# Side-chain changes in a minibinder against a DUF4279 protein

The target was a DUF4279 domain-containing protein from Rhizobiaceae, possibly a single domain of it. Its site included two strand segments, E108–S111 and V126–Y132, a neighbouring helix bearing L117, I120 and A121, and a sheet face around L98 and F102. All structures and binding effects were computed, not measured.

Target sequence: MAAVLQTIACLRFFGDDLDPDQISKVLGVAATNAYRKGDVMPSGKGKKSVAETGTWQLEADEEFSGELPEQIASLFAALTDDLTVWKDLSARFDGDVLMGLFMAEANEGFSLDPALLGAIAARGLVLEFDVYASEEDDAYYEDDAVTS

Starting binder, 69 residues: RRRLKAVEVDADGRIRLIPADEGDEPLTDEEAAARLQASLAPIAPDLPVRFHQRDPEDSIEDHRFVPRR

Structure prediction before any mutation:
Amino acid sequence: MAAVLQTIACLRFFGDDLDPDQISKVLGVAATNAYRKGDVMPSGKGKKSVAETGTWQLEADEEFSGELPEQIASLFAALTDDLTVWKDLSARFDGDVLMGLFMAEANEGFSLDPALLGAIAARGLVLEFDVYASEEDDAYYEDDAVTS
Amino acid sequence: RRRLKAVEVDADGRIRLIPADEGDEPLTDEEAAARLQASLAPIAPDLPVRFHQRDPEDSIEDHRFVPRR
């Protein structure tokens, strides 16, 4: 049980005055998901909701799932390295890197590259851990798997 | 529901999430964030951390578009 089985990584900005087209223009990529405050959004259960604030989000490709350092690095690979741009965005909006961590086993671990962590911090972003643990059931498991 | 009793960062920078068993005192989200931020400080000082332990019925789609306070 060496690593988290599934991971997602998402670069996000939030703000009442957020214009997603402006963010895409200054960062050089289109958002994966974007809404202005007041827009109608899907909720994920087929219902709709009204966006309480604006958001711009770039989600890493799912093919990197389980390789969290590479997954997070991929978010920044196509974006500007100009810290002036990042500091302006983070001063105007709430920015973060969301990590969705889907655990299957007890005591799972992953690594984050110090250079990557430093790059996130330099951009004024928050590192957000969203941990989803799977339910355990009466399936045969590690305690009964000890055999000769 | 499965909560964590510890979050650890080893000497190589590997982060481990340790679930609570019966009898353990589970961490709150605030405690987990504080411990992670403290443990990561030698690697990335001043990096803010937020931490959320989600229920099994939660969907990341429901939280992705909403900022945390």
């Amino acid at each position: 049980m060496a690593a988290v089985l599934q991971t997602i990584a998402c670069l996000r900005f939030f703000g009442d005055d957020l214009d997603p087209d402006q963010i895409s223009k200054v960062l050089g990529v289109a958002a994966t998901n974007a809404y202005r405050k007041g827009d109608v959004m899907p909720s994920g259960k087929g219902k709709k909701s009204v966006a309480e604030t604006g958001t711009w989000q770039l989600e890493a490709d799912e093919e990197f799932s389980g390789e969290l350092p590479e997954q997070i690095a991929s978010l920044f690979a196509a974006l500007t390295d100009d810290l002036t741009v990042w500091k302006d965005l983070s001063a105007r909006f709430d920015g973060d890197v969301l990590m969705g961590l889907f655990m299957a086993e007890a005591n799972e671990g992953f690594s984050l590259d110090p250079a990557l962590l430093g790059a996130i911090a330099a951009r004024g972003l928050v590192l957000e851990f969203d941990v989803y643990a799977s339910e355990e059931d009466d399936a045969y498991y590690e305690d009964d798997a000890v055999t000769s | 529901r499965r909560r964590l009793k510890a979050v650890e960062v080893d000497a190589d920078g590997r982060i481990r999430l340790i679930p609570a068993d019966e009898g353990d005192e589970p961490l709150t989200d605030e405690e987990a964030a504080a411990r992670l931020q403290a443990s990561l400080a030698p690697i990335a000082p001043d990096l803010p951390v937020r931490f959320h332990q989600r229920d099994p019925e939660d969907s990341i789609e429901d939280h992705r578009f909403v900022p945390r306070r």

Changed positions always belong to the binder, and the starting design was the first running best.

## P19->E + P48->F

P19 rested against target A106, while P48 packed on target V126 and paired its backbone with L127. The changes appeared to improve predicted binding, and both were carried forward. E19 hydrogen-bonded to the target's A106 backbone and to S134, while F48 kept the L127 pairing. Unlike proline, glutamate has a backbone NH to donate, which may have extended the strand pairing, although neither change was tested alone.

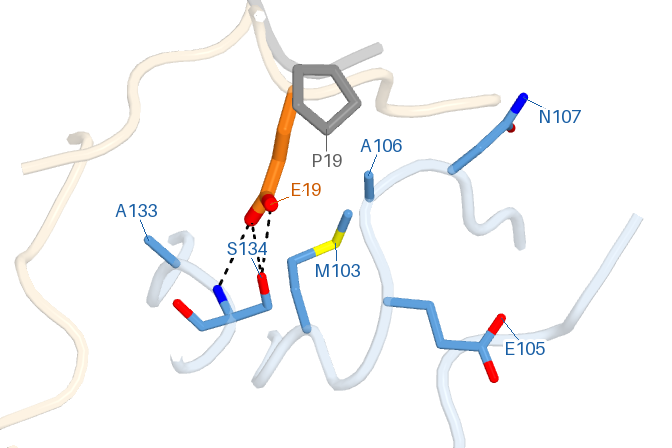
P19->E near target A106 and S134, with the old side chain gray, the new one orange and target residues blue. Only one of the repeated predictions is pictured each time, with dashes for its possible hydrogen bonds; the text goes by what most predictions agree on, which may be fewer bonds.

## L36->Q + D62->S

Helix residue L36 packed on target F129, and D62 grazed target S43 and G44. In silico, the pair lowered affinity sharply and was dropped. Q36 still reached F129, S62 had no stable contact, and backbone bonds to target A106 and A133 disappeared. A polar amide probably suited the aromatic F129 poorly.

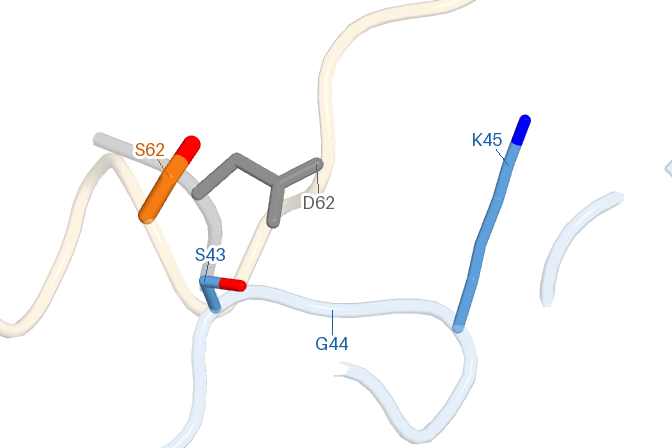
D62->S near target S43, G44 and K45.

## R1->M + R2->L

Both N-terminal arginines lay loosely against the target, near E136. Predicted affinity after the changes was reduced, so neither was kept. M1 made no lasting contact, and L2 packed on target M103 and A133. That packing may not have repaid the loss of positive charge beside an acidic loop.

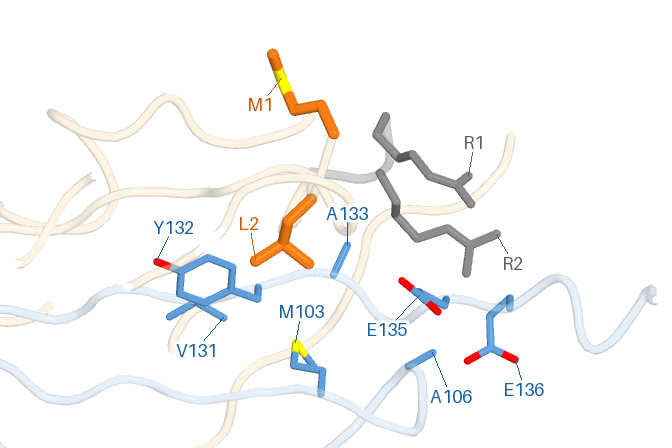
R1->M + R2->L near target M103, A133 and E136.

## I18->A + E19->Q

In the binder's second strand, I18 only brushed target A106 and N107, while E19 bonded to A106 and S134. These changes did not appreciably alter modelled binding, and the running best stood. Q19 preserved those hydrogen bonds, suggesting that they did not need a negative charge.

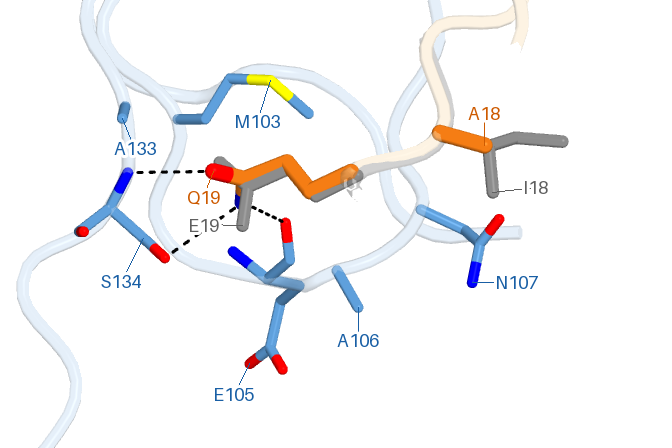
I18->A + E19->Q near target A106, N107 and S134.

## R1->N + D55->H + I60->V

R1 and D55 made only marginal contacts, whereas I60, in the second helix, packed on target I8, L98, F102 and Y132. Predicted affinity probably stayed level with the running best, and the design was set aside. V60 retained only F102 and Y132, so a smaller hydrophobic residue seemed tolerable there.

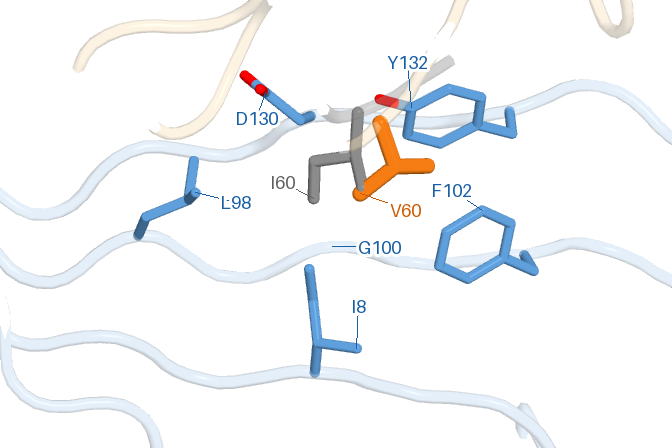
I60->V near target L98, F102 and Y132.

## R14->H + I60->F

R14 lightly touched target M1, F110 and S111, and I60 occupied the hydrophobic patch around target F102. Computed affinity increased, making this the new running best. H14 hydrogen-bonded to target S111, and F60 added C10 and G100 to its packing partners. Either the new bond or fuller coverage of the patch could have been responsible.

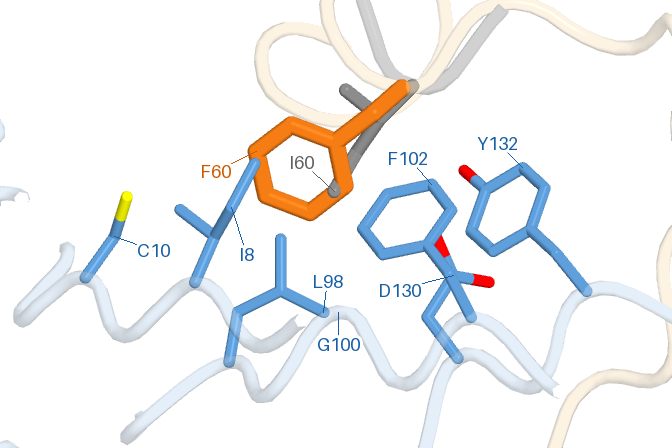
I60->F among target I8, C10, L98, G100, F102 and Y132.

## R54->Y + R64->A

R54, in the third strand, formed a salt bridge with target D130. R64 formed one with target E59 and hydrogen-bonded to N33 and Q57. The changes appeared to have no effect on predicted binding and were not retained. Both salt bridges vanished, but both positions kept their backbone bonds, which may have mattered more.

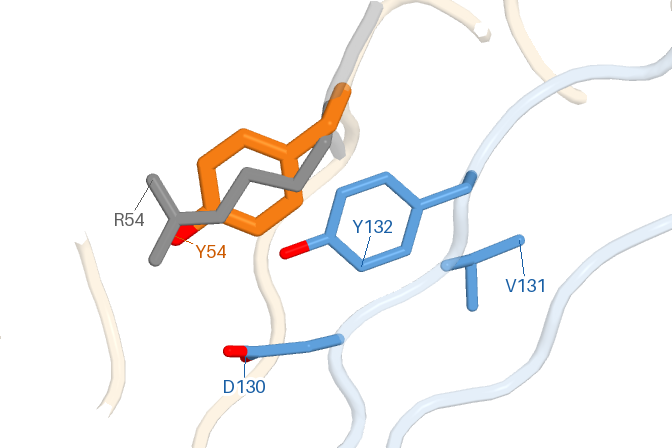
R54->Y beside target D130, V131 and Y132.

## D21->E + E22->P + F65->L

Loop residues D21 and E22 had no persistent target contact, while F65 packed on target N33, Y35 and Q57. In silico, affinity was essentially unaltered, leaving the running best in place. L65 packed on target N33 and M41, and the loop barely reached the target's tail. An aromatic ring seemed unnecessary at 65.

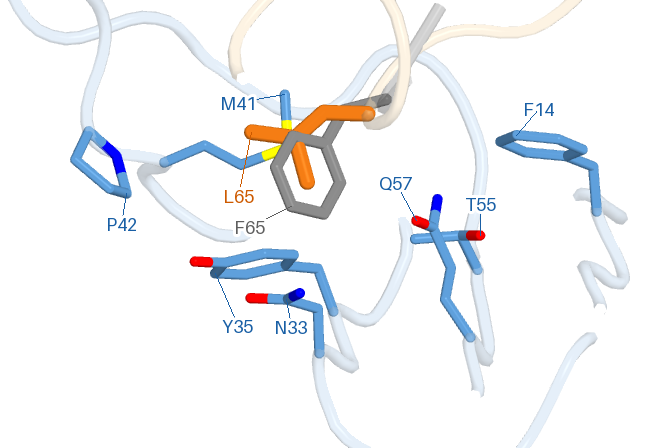
F65->L near target N33, Y35, M41 and Q57.

## I15->F + F48->W + F60->V

I15 packed on target F110 and F129, F48 paired with the L127 backbone, and F60 covered the F102 patch. Modelled affinity was about unchanged, and nothing was carried forward. F15 additionally reached target L112 and L117, W48 kept the pairing, and V60 touched only F102. Packing gained at 15 may have offset packing lost at 60.

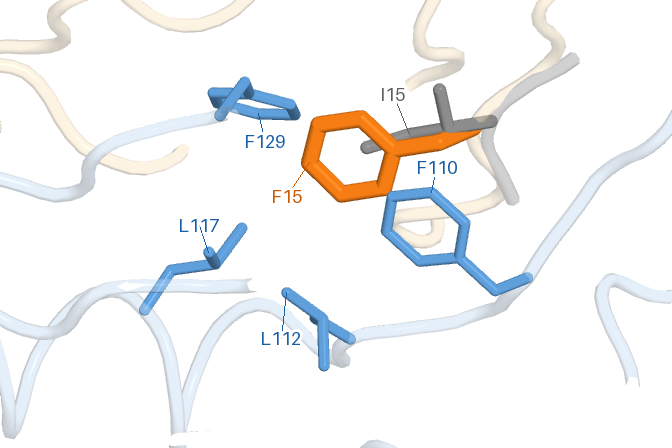
I15->F among target F110, L112, L117 and F129.

## F51->A + R54->H

F51 packed on target F129 and V131, and R54 bridged to target D130. The pair did not noticeably alter predicted binding and was not adopted. A51 barely met F129, but binder L4 now packed on V131, perhaps compensating. H54 kept the backbone bonds without the salt bridge.

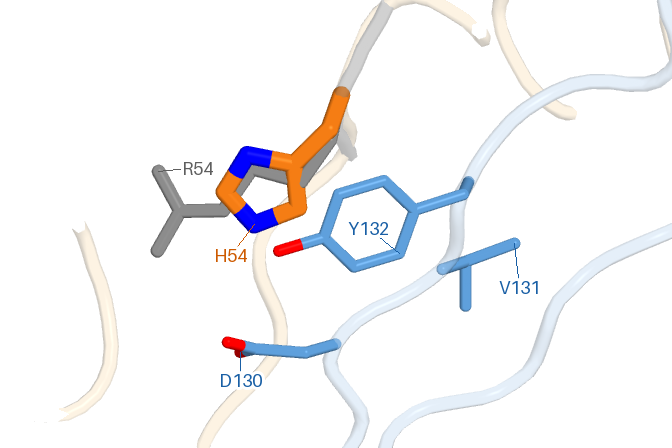
R54->H beside target D130, V131 and Y132.

## R2->Q + L36->Y + L47->V

R2 formed a salt bridge with target E136, L36 packed on F129, and loop residue L47 nestled among target L117, I120, A121 and L127. Computed affinity sank far below the running best, and the design was discarded. Q2 lost the bridge and V47 lost I120. Y36 still touched F129, but binder I15 no longer did, and binder R50 lost its bridge to target E128. The bulkier tyrosine may have disturbed the central packing, although all three changes were suspect.

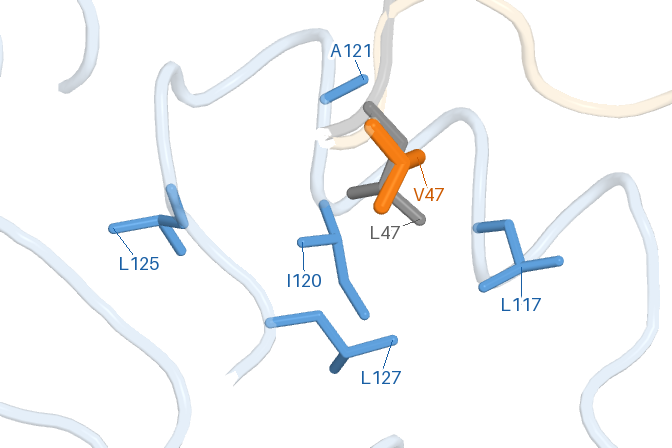
L47->V near target L117, I120, A121 and L127.

## L47->I + R64->D + V66->T

L47 sat against the target's helix, R64 bonded to target R12, N33, Q57 and E59, and V66 skimmed target R12 and F14. Predicted affinity decreased, so the running best remained. I47 missed target L117, D64 lost all stable contacts, including its backbone bonds, and T66 stayed peripheral. Aspartate may have been repelled by target E59, and isoleucine's branching may have fitted less well.

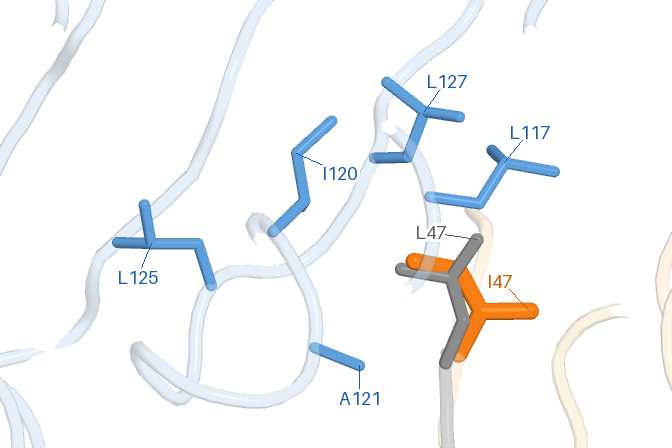
L47->I near target L117, I120, A121 and L127.

## E19->Q + L47->E

E19 bonded to target A106 and S134, and L47 filled the hydrophobic site beside target I120. The changes appeared to impair modelled binding and were rejected. Q19 again kept its bonds, whereas E47 left the site and barely touched target V126. Because E19->Q had been tolerated earlier, placing a charge at 47 was the likelier cause.

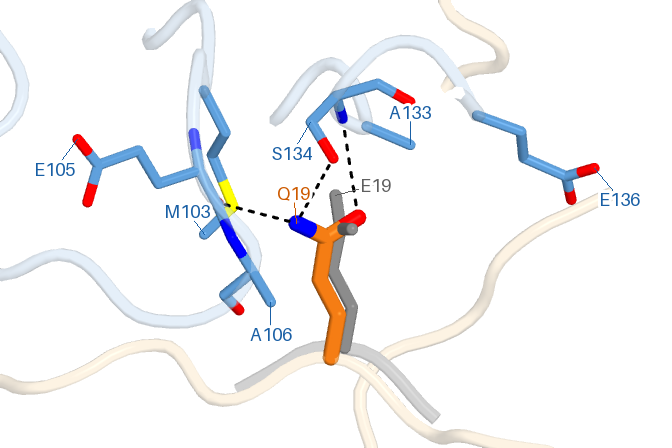
E19->Q near target M103, A106 and S134.

## V49->M + R64->N

V49 packed on target F129, and R64 bridged to target E59. In silico, the pair lowered affinity and was not kept. M49 still met F129, while N64 lost the bridge but retained its backbone bonds. Since alanine at 64 had been tolerated alongside R54->Y, the longer methionine may have crowded the interface, but the contacts gave no clear explanation.

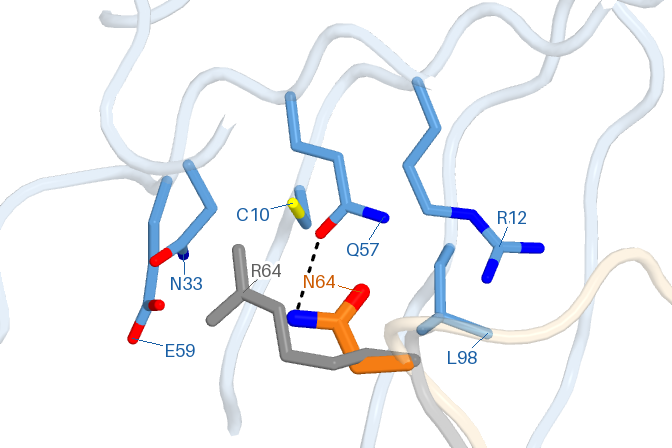
R64->N near target R12, Q57, E59 and L98.

## D12->R + R54->Y + F65->Q

D12 grazed target L112 and P114, R54 bridged to target D130, and F65 packed on target N33, Y35 and Q57. Predicted affinity improved, and all three changes entered the running best. Binder R12 lay loosely near target D113, Y54 packed on D130 and Y132, and Q65 hydrogen-bonded to N33. Binder H52 and H63 gained hydrogen bonds to target D130 and Y132, respectively. These bonds or better charge matching near D113 may have helped, but no change was isolated.

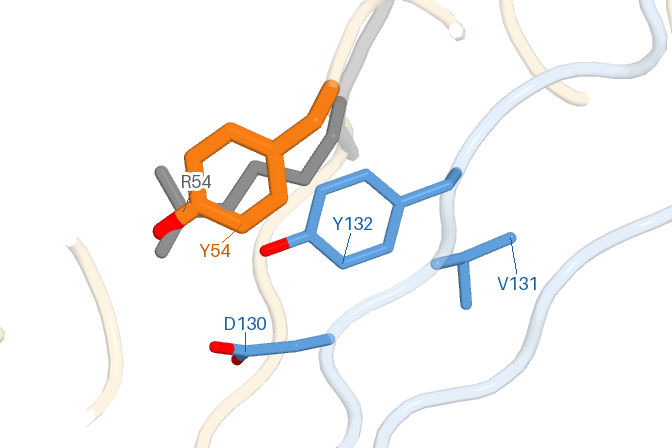
R54->Y alongside target D130, V131 and Y132.

## R16->G + L17->N

R16 touched target N107–G109 only lightly, while L17 packed on target M103, F110 and V131. The changes greatly reduced modelled binding and were discarded. N17 bonded to the target's E108 backbone but lost the packing, and binder E19 lost its bonds to A106 and S134. Lost hydrophobic contact and a flexible glycine probably loosened the strand.

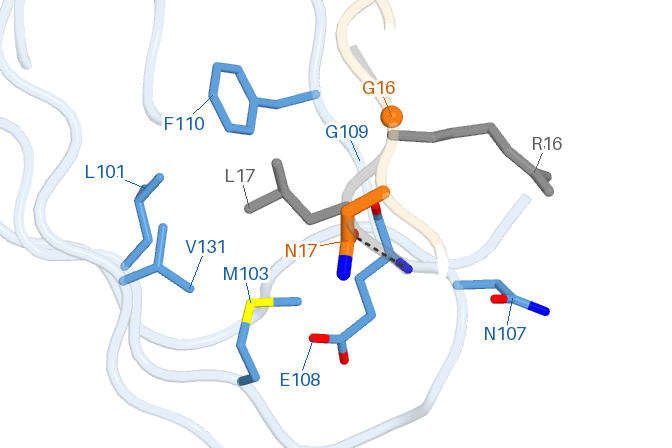
R16->G + L17->N near target M103, E108, F110 and V131.

## The final design

The best design overall combined D12->R + R14->H + P19->E + P48->F + R54->Y + I60->F + F65->Q. Its predicted binding was far better than that of the start, and its interface was modelled with confidence.

Final sequence: RRRLKAVEVDARGHIRLIEADEGDEPLTDEEAAARLQASLAPIAPDLFVRFHQYDPEDSFEDHRQVPRR

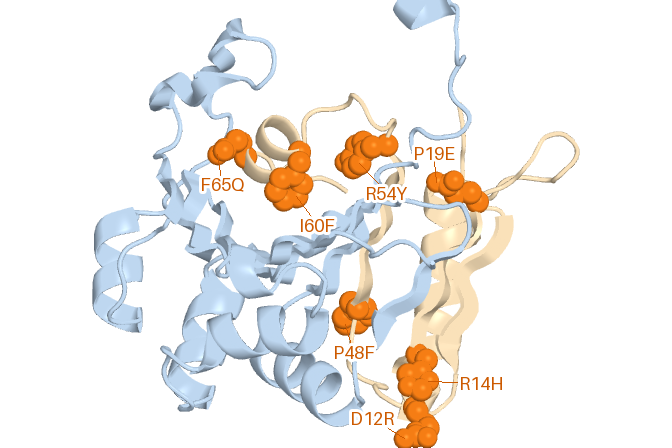
The final complex, with the target pale blue, the binder pale orange and side chains that differ from the start as orange spheres.

## What the target wants from a binder

The predictions favored two binder strands paired with the target's backbone: positions 13–19 along target A106–L112, and 48–54 along target L127–A133. Around them, they favored hydrophobic residues at 15 and 49, and leucine at 17, 36 and 47, facing target F110, F129 and the L117–A121 helix. Position 60 suited a hydrophobic residue over target F102, with phenylalanine covering the most.

At the rim, the predictions favored glutamate or glutamine at 19 and arginine at 2, near the target's acidic loop. Positions 54 and 65 accepted varied side chains, and the salt bridge at 54 appeared dispensable.

Because changes came in groups, individual blame remained inferred. The predictions argued against polar residues at 17, 36 or 47, reshaping the side chains at 36, 47 or 49, glycine at 16, and aspartate or asparagine at 64.